Side-chain replacements in a minibinder against a Hyphomicrobiales acetyltransferase

The binder covers a surface of beta strands, flanking helices and loops on an acetyltransferase from Hyphomicrobiales, annotated as including N-acetylases of ribosomal protein. The 67-residue starting design lays its N-terminal strand along the edge of the target's sheet and rests helices on either side. All structures and binding effects described here are computed, and however plausible, they remain predictions.

Target sequence: MADVDAVHAYHGLEAVACYQDWEPRSRVEVATEVAKWADGGWDRQAPEAIVFAVTLRDTGALIGDIVLLFRDRDARQGEIGFSFNPSHGGKGYATEAVPAVFSVGFGHFNLHRILGRCDARNRPSWQLMQRLGMRREAHFREHALFKGVWDEEFHYAMLAREWAEMDRGGS

Starting binder: SVDVLKFSNSPPYRLLREYLRGEIDREEVEEELRETFGATDEEIEEIFRAIEADDLAKLFSLFYRLR

Folding the sequences together gives this model.
């Protein structure tokens, strides 16, 4: 119940949902999603996606979620997505949190490459991907209609060997 | 600082979440790991070292290997 309210606090916001492939969520819709996230066991052999909660250490407040998606098992391709509560923005929390998920993806799951996609207008998101050391691999202009407007999208990626070089450099 | 943890109600992740929130103590976590998963003293020590080190990948691997 407390998790539902904490997630709804940002999944229900237009500012969060506007760059996502979903609309601002009602509390009932969030409760459904949180139940799905929680149903994932600890022993999953071949998950389609893993959702990670990001919480403040000092208060326990849930402030965001990070999704690791598995795209092509044979090619060990993954994708990362994230949503953060803007009331906790600008404090480096995403920059602290996302590398932990990279360590799971590249380490435990032995992913070869992790992709990140974002709307080109979502400056905080693509700036985050650049700070994380991901490389911009594509800029798609007017390639689709998204929520009634012509879309513009950046794709970023990180290879396992690039992660290994950065991880040895210390975090 | 933040904590990052798999969103799950499965016992090892639920226990860790409750522990990090201060809802249960280390002894309670250890007892459940022994009773539910047959965790050895060595495995329990590795888990708590990983928690102290903020090592999510190690925690994930340790929980994955519990029987």
């Amino acid at each position: 119940m407390a998790d539902v309210d904490a997630v709804h606090a940002y999944h229900g916001l237009e500012a969060v949902a506007c760059y996502q492939d979903w609309e601002p969520r009602s509390r009932v819709e969030v409760a459904t999603e949180v139940a799905k996230w929680a149903d994932g066991g600890w022993d999953r052999q071949a998950p389609e996606a893993i959702v990670f909660a990001v919480t403040l250490r000092d208060t326990g407040a849930l402030i965001g979620d990070i999704v690791l998606l598995f795209r092509d098992r044979d090619a060990r391709q993954g994708e990362i997505g994230f949503s953060f509560n803007p009331s906790h923005g600008g404090k480096g929390y995403a920059t602290e949190a996302v590398p932990a998920v990279f360590s799971v993806g590249f380490g435990h799951f032995n992913l070869h490459r992790i992709l990140g996609r974002c709307d080109a207008r979502n400056r905080p998101s693509w700036q985050l991907m650049q700070r994380l050391g991901m490389r911009r691999e594509a800029h798609f202009r007017e390639h689709a209609l998204f929520k009634g407007v012509w879309d513009e999208e950046f794709h970023y990626a990180m290879l396992a060997r690039e992660w290994a070089e950065m991880d040895r450099g210390g975090s | 600082s933040v904590d990052v943890l798999k969103f799950s109600n499965s016992p090892p992740y639920r226990l860790l979440r409750e522990y990090l929130r201060g809802e249960i103590d280390r002894e309670e976590v250890e007892e459940e790991l022994r009773e539910t998963f047959g965790a050895t003293d060595e495995e329990i020590e590795e888990i708590f070292r990983a928690i102290e080190a903020d090592d999510l990948a190690k925690l994930f691997s340790l929980f994955y290997r519990l029987r």

Each candidate carries replacements in the binder and is compared with the reference, the best design up to that point.

1. Alanine 57 to valine is paired with phenylalanine 63 to tyrosine. Ala57 lies against target Ser103 and Val104, while Phe63 grazes target Trp42. In this variant, the binder's predicted hold on the target is far weaker. No reliable bound arrangement emerges, so contacts cannot show which replacement is responsible. The starting design remains the reference.

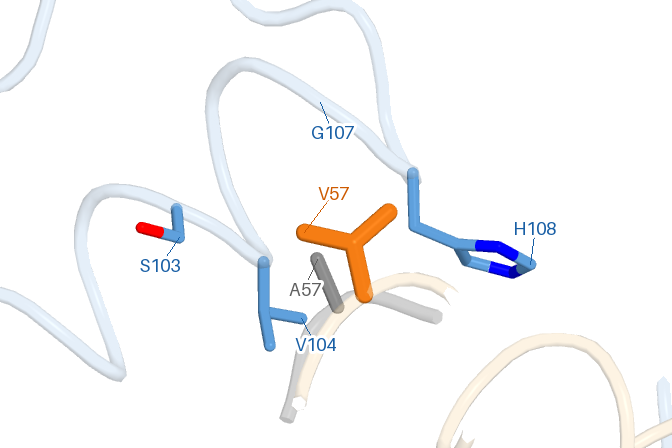
Alanine 57 to valine beside target Ser103 and Val104, with the old side chain gray, the new one orange and target residues blue. Each close-up shows one of several predicted models, with close polar atoms joined by dashes; the text follows the consensus of the predictions, so the two can differ.

2. The next replacement is serine 10 to lysine, at a loop position resting on target Trp42. Given this change, the binder is expected to bind better, and it becomes the reference. Lys10 only brushes target Asp39, but binder Lys6 now meets Trp42, and binder Arg17 takes over from Arg21 in a salt bridge to target Asp3. A positive charge may suit this acidic neighborhood.

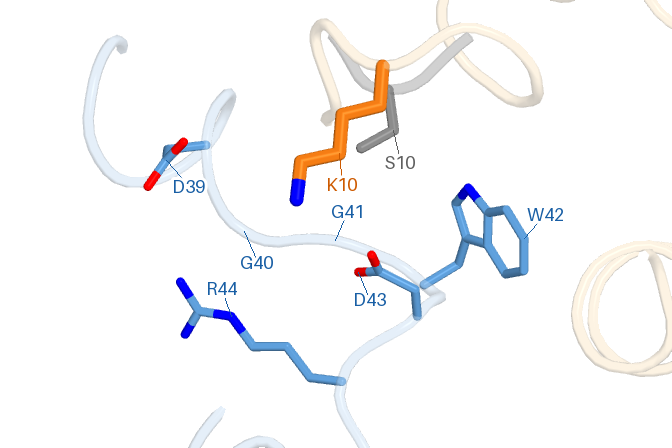
Serine 10 to lysine near target Asp39, Trp42 and Asp43.

3. Aspartate 3 to phenylalanine accompanies lysine 6 to alanine. Binder Asp3 forms a salt bridge with target Arg57; Lys6 touches target Trp42, Ile50 and Phe52 and hydrogen-bonds to the Gly40 backbone. With both modifications, predicted affinity rises, and both are carried forward. Phe3 lies on target Thr55 and Arg57, Ala6 retains Trp42 and Phe52, and binder Arg21 reaches the target Gly60 backbone. Nonpolar packing may outweigh the lost polar bonds, although neither replacement is tested alone.

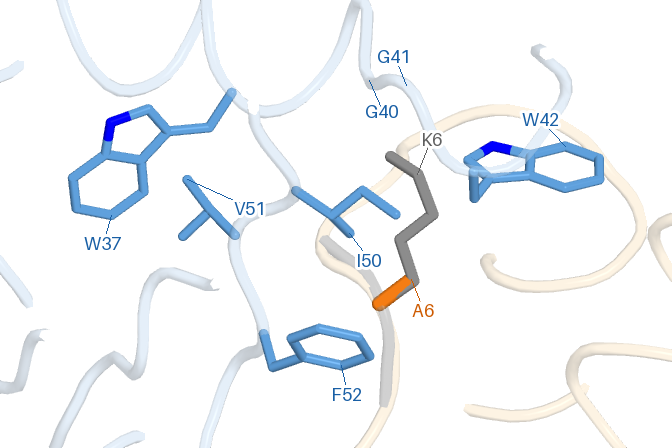
Lysine 6 to alanine beside target Trp42, Ile50 and Phe52.

4. This candidate combines phenylalanine 7 to tyrosine, glutamate 32 to arginine and alanine 57 to leucine. Phe7 fills a pocket lined by target Asp3, Val34, Trp37, Ala38, Val51, Ala53 and Leu62; Glu32 has no lasting target contact, and Ala57 meets target Ser103 and Val104. The modelled hold is essentially unchanged, so the reference stays. Tyr7 hydrogen-bonds to target Asp3 but loses Leu62, while Leu57 trades Val104 for target Gly107 and His108. Gains and losses may cancel.

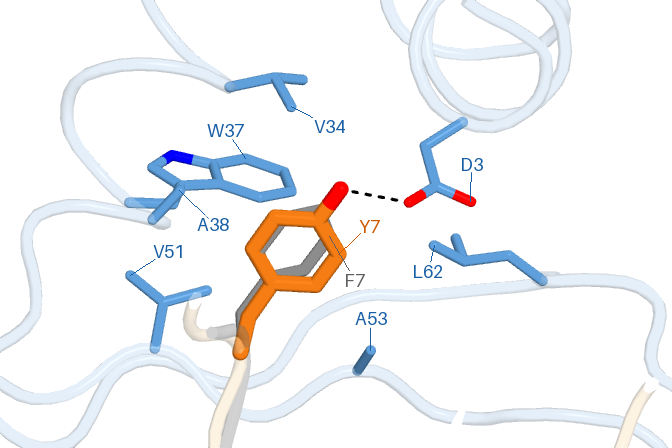
Phenylalanine 7 to tyrosine among target Asp3, Trp37 and Leu62.

5. Leucine 5 to tryptophan joins tyrosine 13 to leucine and arginine 21 to glutamine. Leu5 pairs with target Ala53 through its backbone, Tyr13 rests on target Trp42, and Arg21 contacts target Gly60. So altered, the binder is predicted to bind worse. Trp5 adds no contact of its own, Gln21 keeps the hydrogen bond to Gly60, and Leu13 leaves Trp42. The lost aromatic contact is one possible cause.

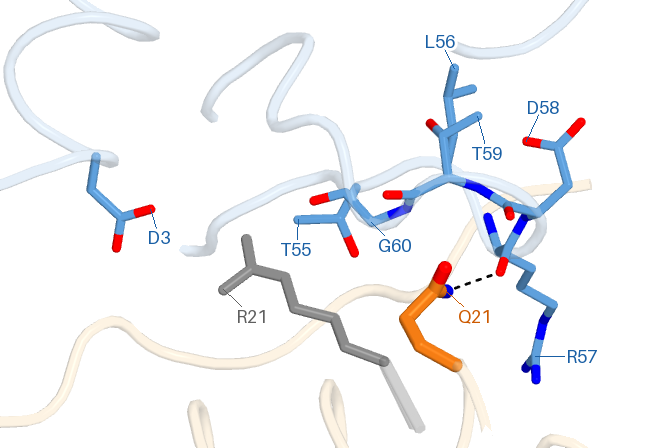
Arginine 21 to glutamine near target Asp3 and Gly60.

6. Phenylalanine 7 to tyrosine is now made alone, in the pocket beside target Trp37. Computed affinity holds about steady, and the reference is retained. The ring keeps most of its packing and the hydroxyl bonds to target Asp3. That bond may merely repay the cost of removing water from the hydroxyl.

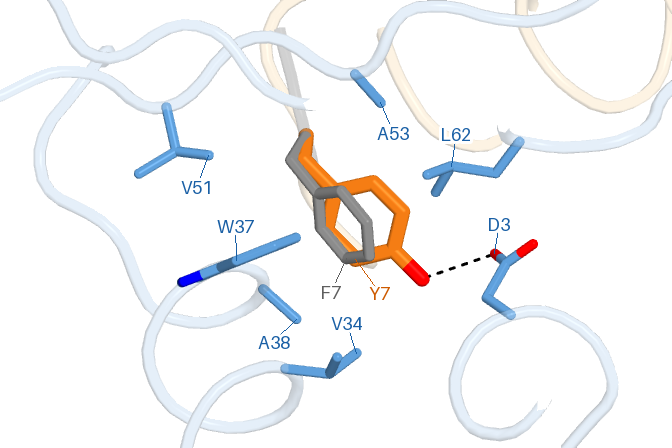
Phenylalanine 7 to tyrosine beside target Asp3, Val34 and Trp37.

7. Arginine 21 to glutamine, at the contact with target Gly60, is paired with phenylalanine 37 to isoleucine, at a helical position with no steady target contact. The variant's predicted hold is much weaker, and it is dropped. Gln21 still bonds to Gly60, but binder Phe7 slips away from target Val34 and Ala38. Phe37 may support the binder's own fold and thereby position the interface.

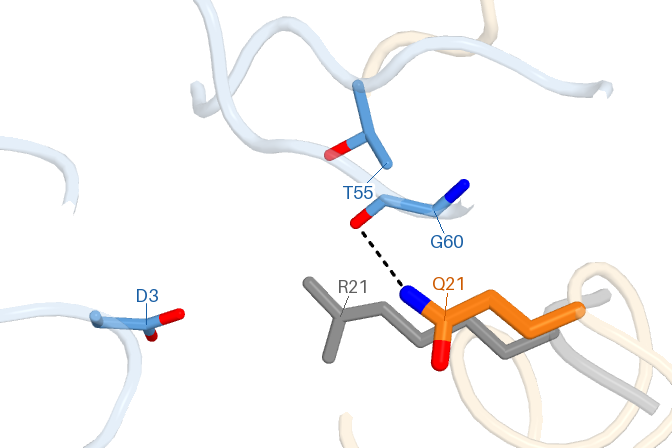
Arginine 21 to glutamine with target Asp3, Thr55 and Gly60.

8. Phenylalanine 7 to tyrosine and arginine 21 to glutamine together alter the pocket contact and the contact with target Gly60. Given this pair, the binder is expected to bind worse. Tyr7 loses target Ala53 and Leu62, and binder Pro12 and Arg67 leave target Trp42. Because tyrosine alone is neutral, Gln21 appears to carry a cost in this setting.

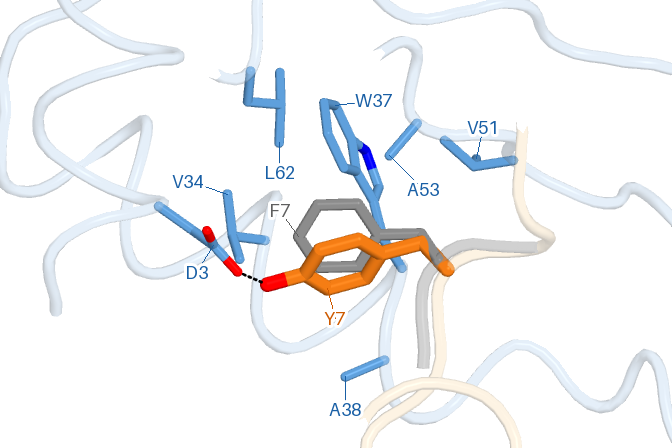
Phenylalanine 7 to tyrosine among target Asp3, Trp37 and Ala38.

9. Valine 4 to threonine changes a strand residue nestled among target Phe52, Ala97 and Ala100. Through this replacement, predicted affinity falls. Thr4 keeps only Phe52. Threonine resembles valine in shape, so the likely fault is a hydroxyl placed in a nonpolar recess.

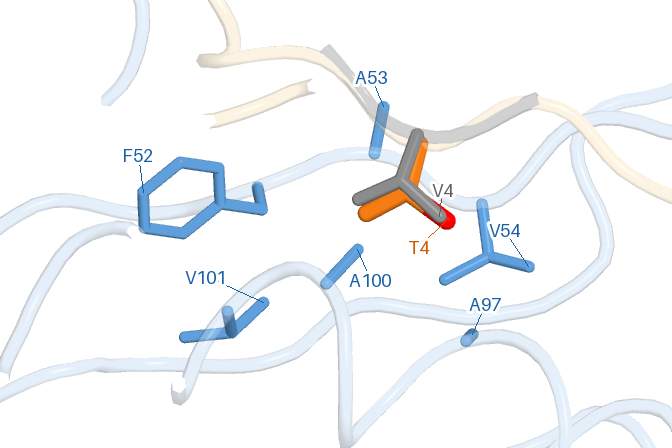
Valine 4 to threonine beside target Phe52, Ala97 and Ala100.

10. Valine 4 to aspartate and phenylalanine 7 to leucine affect both that recess and the pocket beside target Trp37. The modelled hold is far weaker. Asp4 touches only target Ala97, and Leu7 retains just target Trp37, Val51 and Ala53. A buried charge and an underfilled pocket could each contribute.

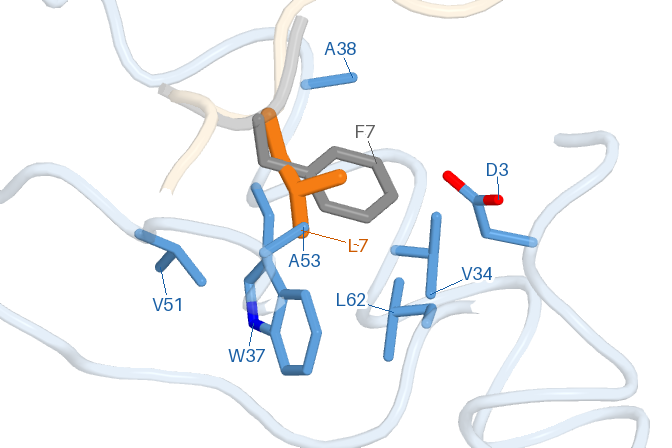
Phenylalanine 7 to leucine among target Trp37, Val51 and Ala53.

11. Leucine 5 to valine changes a residue that meets target Ala53 only through its backbone. With valine, the binder is predicted to bind worse. The backbone bond survives, so local contacts do not explain the result. Leucine may help seat the strand against the rest of the binder.

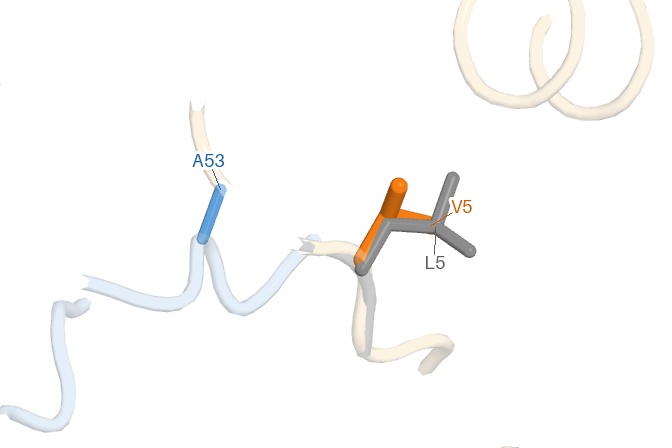
Leucine 5 to valine opposite target Ala53.

12. Phenylalanine 7 to glutamate comes with proline 12 to asparagine and tyrosine 64 to isoleucine. Phe7 occupies its pocket, Pro12 touches target Trp42, and Tyr64 spans target Asp43, Arg44, Gln45 and His108. Computed affinity falls sharply. Glu7 bonds to the target Ala2 backbone but gives up most pocket contacts, Asn12 leaves Trp42, and Ile64 keeps only His108. Packing losses at all three sites probably add up.

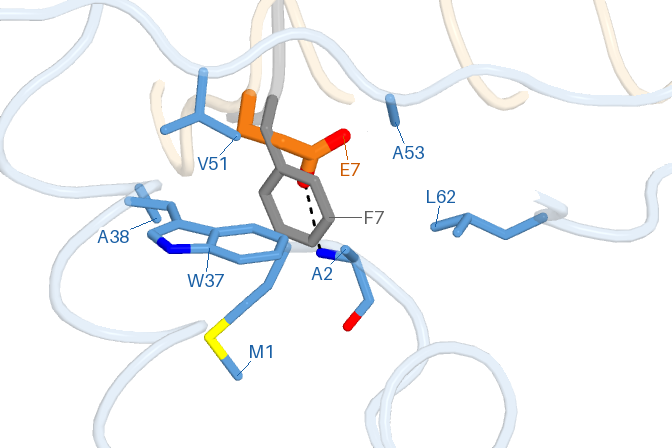
Phenylalanine 7 to glutamate near target Ala2, Trp37 and Ala53.

13. Alanine 6 to leucine is combined with lysine 10 to histidine. Ala6 sits against target Trp42 and Phe52, and Lys10 skims target Asp39 and Asp43. In this variant the predicted hold is much weaker. Leu6 keeps the same partners and His10 moves onto Trp42, while binder Ser8 loses its hydrogen bond to that residue. Crowding around Trp42 or the lost positive charge may be responsible.

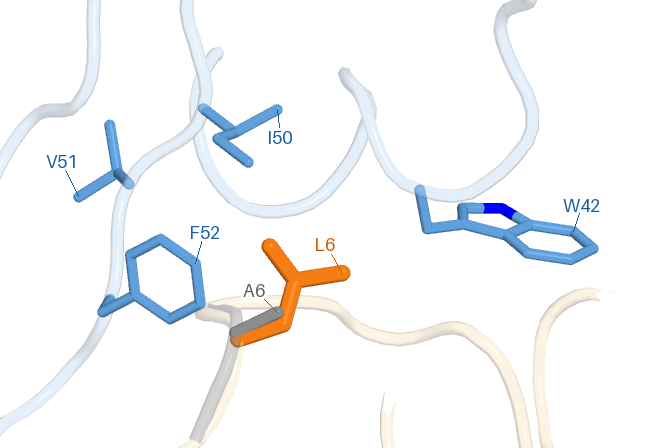
Alanine 6 to leucine beside target Trp42 and Phe52.

14. Arginine 67 to tyrosine replaces the binder's last residue, which lies on target Trp42 and Asp43 and hydrogen-bonds to the Asp43 backbone. Given tyrosine, the binder is expected to bind far worse. The ring touches both residues but lacks the hydrogen bond. That bond and arginine's charge beside an aspartate probably matter more than packing alone.

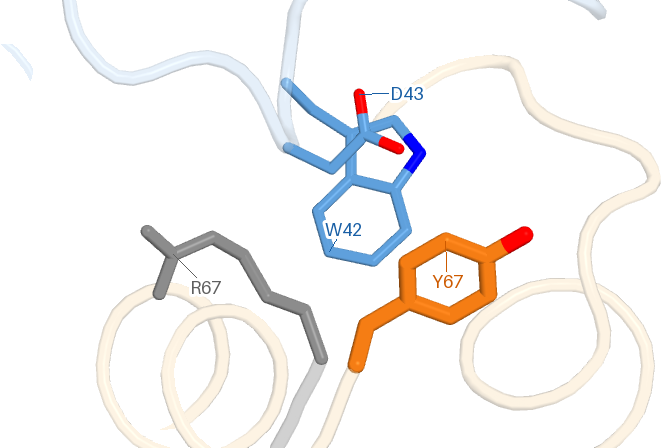
Arginine 67 to tyrosine beside target Trp42 and Asp43.

15. Tyrosine 13 to phenylalanine accompanies phenylalanine 63 to methionine. Tyr13 rests on target Trp42, which Phe63 touches only lightly. With these modifications, predicted affinity declines. Phe13 stays on Trp42, but Met63 and binder Pro12 lose contact with it, suggesting a looser enclosure around the tryptophan.

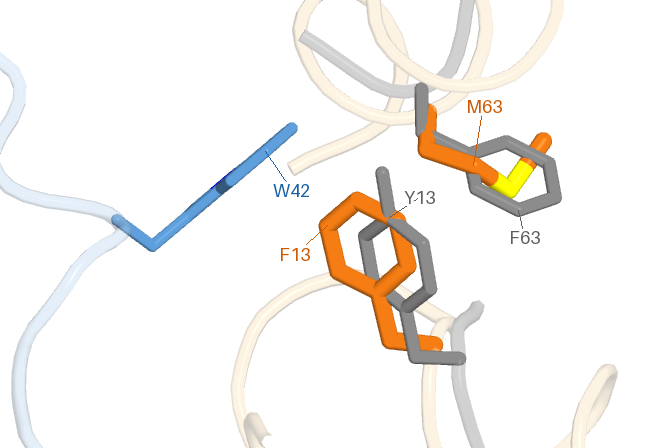
Tyrosine 13 to phenylalanine and phenylalanine 63 to methionine around target Trp42.

16. Leucine 5 to phenylalanine revisits the backbone pairing with target Ala53. The variant's modelled hold is far weaker. Phe5 gains packing on Ala53, yet binder Val2 loses contacts with target Leu56 and Arg57. Since smaller and larger residues both fare worse here, leucine's particular shape may keep the strand in position.

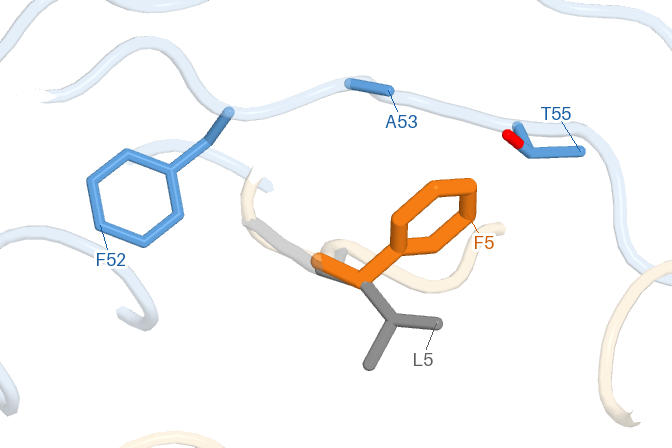
Leucine 5 to phenylalanine near target Phe52, Ala53 and Thr55.

17. Phenylalanine 3 to asparagine, arginine 21 to glutamine and leucine 56 to valine are made together. Phe3 lies on target Thr55 and Arg57, Arg21 contacts target Gly60, and binder Leu56 touches target Phe52, Ala100 and Val104. Given all three, the binder is predicted to bind better, and it becomes the reference. Asn3 hydrogen-bonds to Arg57, Gln21 keeps its bond to Gly60, Val56 touches only Ala100, and binder Arg17 regains its salt bridge with target Asp3. The new polar bonds may help, but no replacement can be credited individually, particularly as Gln21 also occurs in poorer candidates.

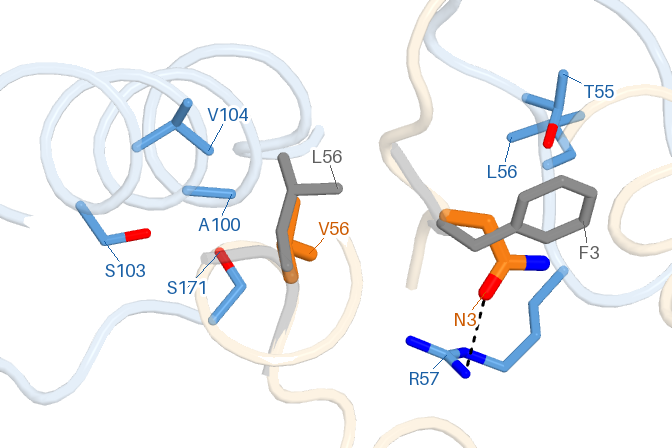
Phenylalanine 3 to asparagine and leucine 56 to valine, with target Thr55, Arg57 and Ala100.

18. Valine 4 to threonine, in the recess by target Phe52, is paired with phenylalanine 7 to methionine, in the pocket by target Trp37. Computed affinity drops steeply. Thr4 loses target Ala97, and Met7 loses target Asp3, Val34, Ala38 and Leu62. A flexible chain probably fills the pocket less well than a ring, adding to the penalty already seen for threonine.

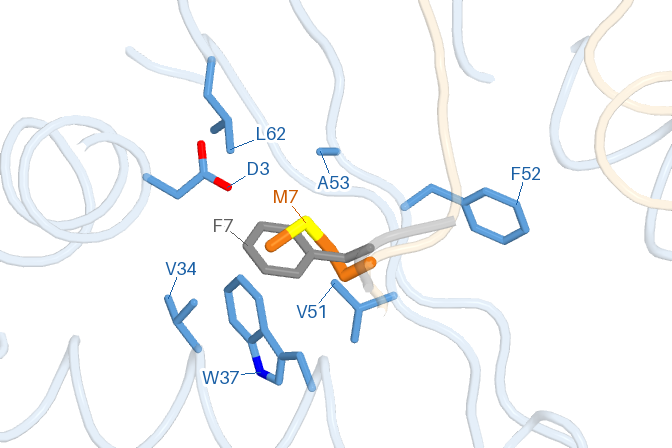
Phenylalanine 7 to methionine among target Trp37, Val51 and Ala53.

19. Aspartate 54 to phenylalanine joins serine 61 to lysine and phenylalanine 63 to methionine. Asp54 forms a salt bridge with target Arg57, Ser61 hydrogen-bonds to target His108, and Phe63 grazes target Trp42. The predicted hold is much weaker, and the reference stands. Phe54 settles on target Glu96 and Ala100, Lys61 scarcely reaches His108, and Met63 remains marginal. The new packing apparently cannot offset two lost polar interactions.

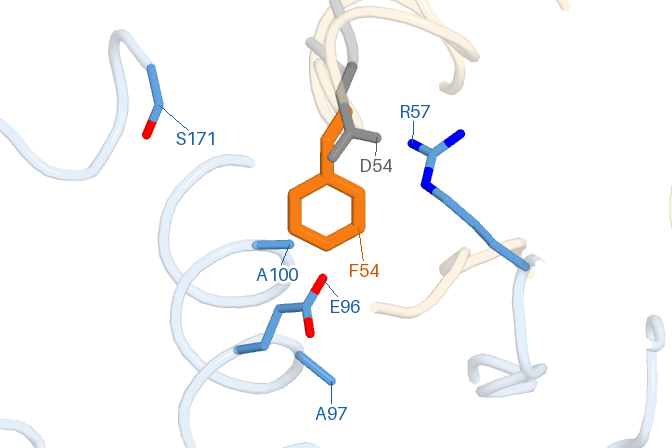
Aspartate 54 to phenylalanine near target Arg57, Glu96 and Ala100.

The best design overall is candidate 17, which is predicted to bind far better than the start and has a confidently modelled interface. It carries aspartate 3 to asparagine, lysine 6 to alanine, serine 10 to lysine, arginine 21 to glutamine and leucine 56 to valine.

Final binder: SVNVLAFSNKPPYRLLREYLQGEIDREEVEEELRETFGATDEEIEEIFRAIEADDVAKLFSLFYRLR

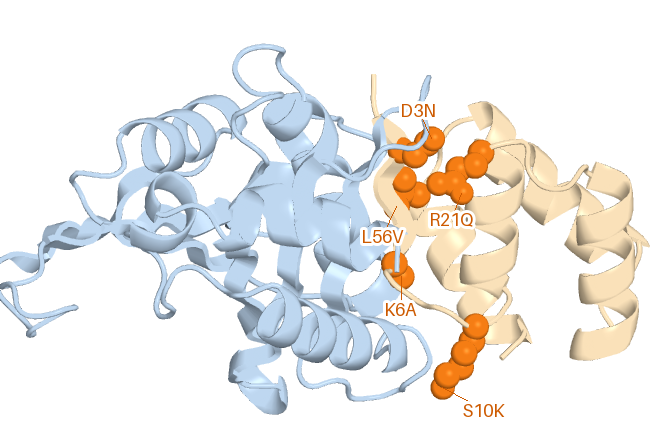
The final complex, with the target pale blue, the binder pale orange and side chains that differ from the start shown as orange spheres.

For this target, the predictions favor a binder strand that pairs with target Val51, Ala53, Thr55 and Arg57. It needs a nonpolar residue such as valine at binder position 4, leucine at 5, and an aromatic ring, phenylalanine or tyrosine, at 7. Around target Trp42, the preferred binder residues are a small Ala6, Pro12, Tyr13 and the hydrogen-bonding Arg67, with Lys10 near the neighboring aspartates. The best model also places binder Asn3 and Asp54 against target Arg57, and Ser61 and Tyr64 against target His108, although these are only tested in combinations. Binder Val2 and Phe60 make broad contacts but are never varied. The predictions disfavor polar or charged residues at position 4, nonaromatic residues at 7, resizing Leu5, and trading the polar bonds of Arg67 or Asp54 for aromatic packing.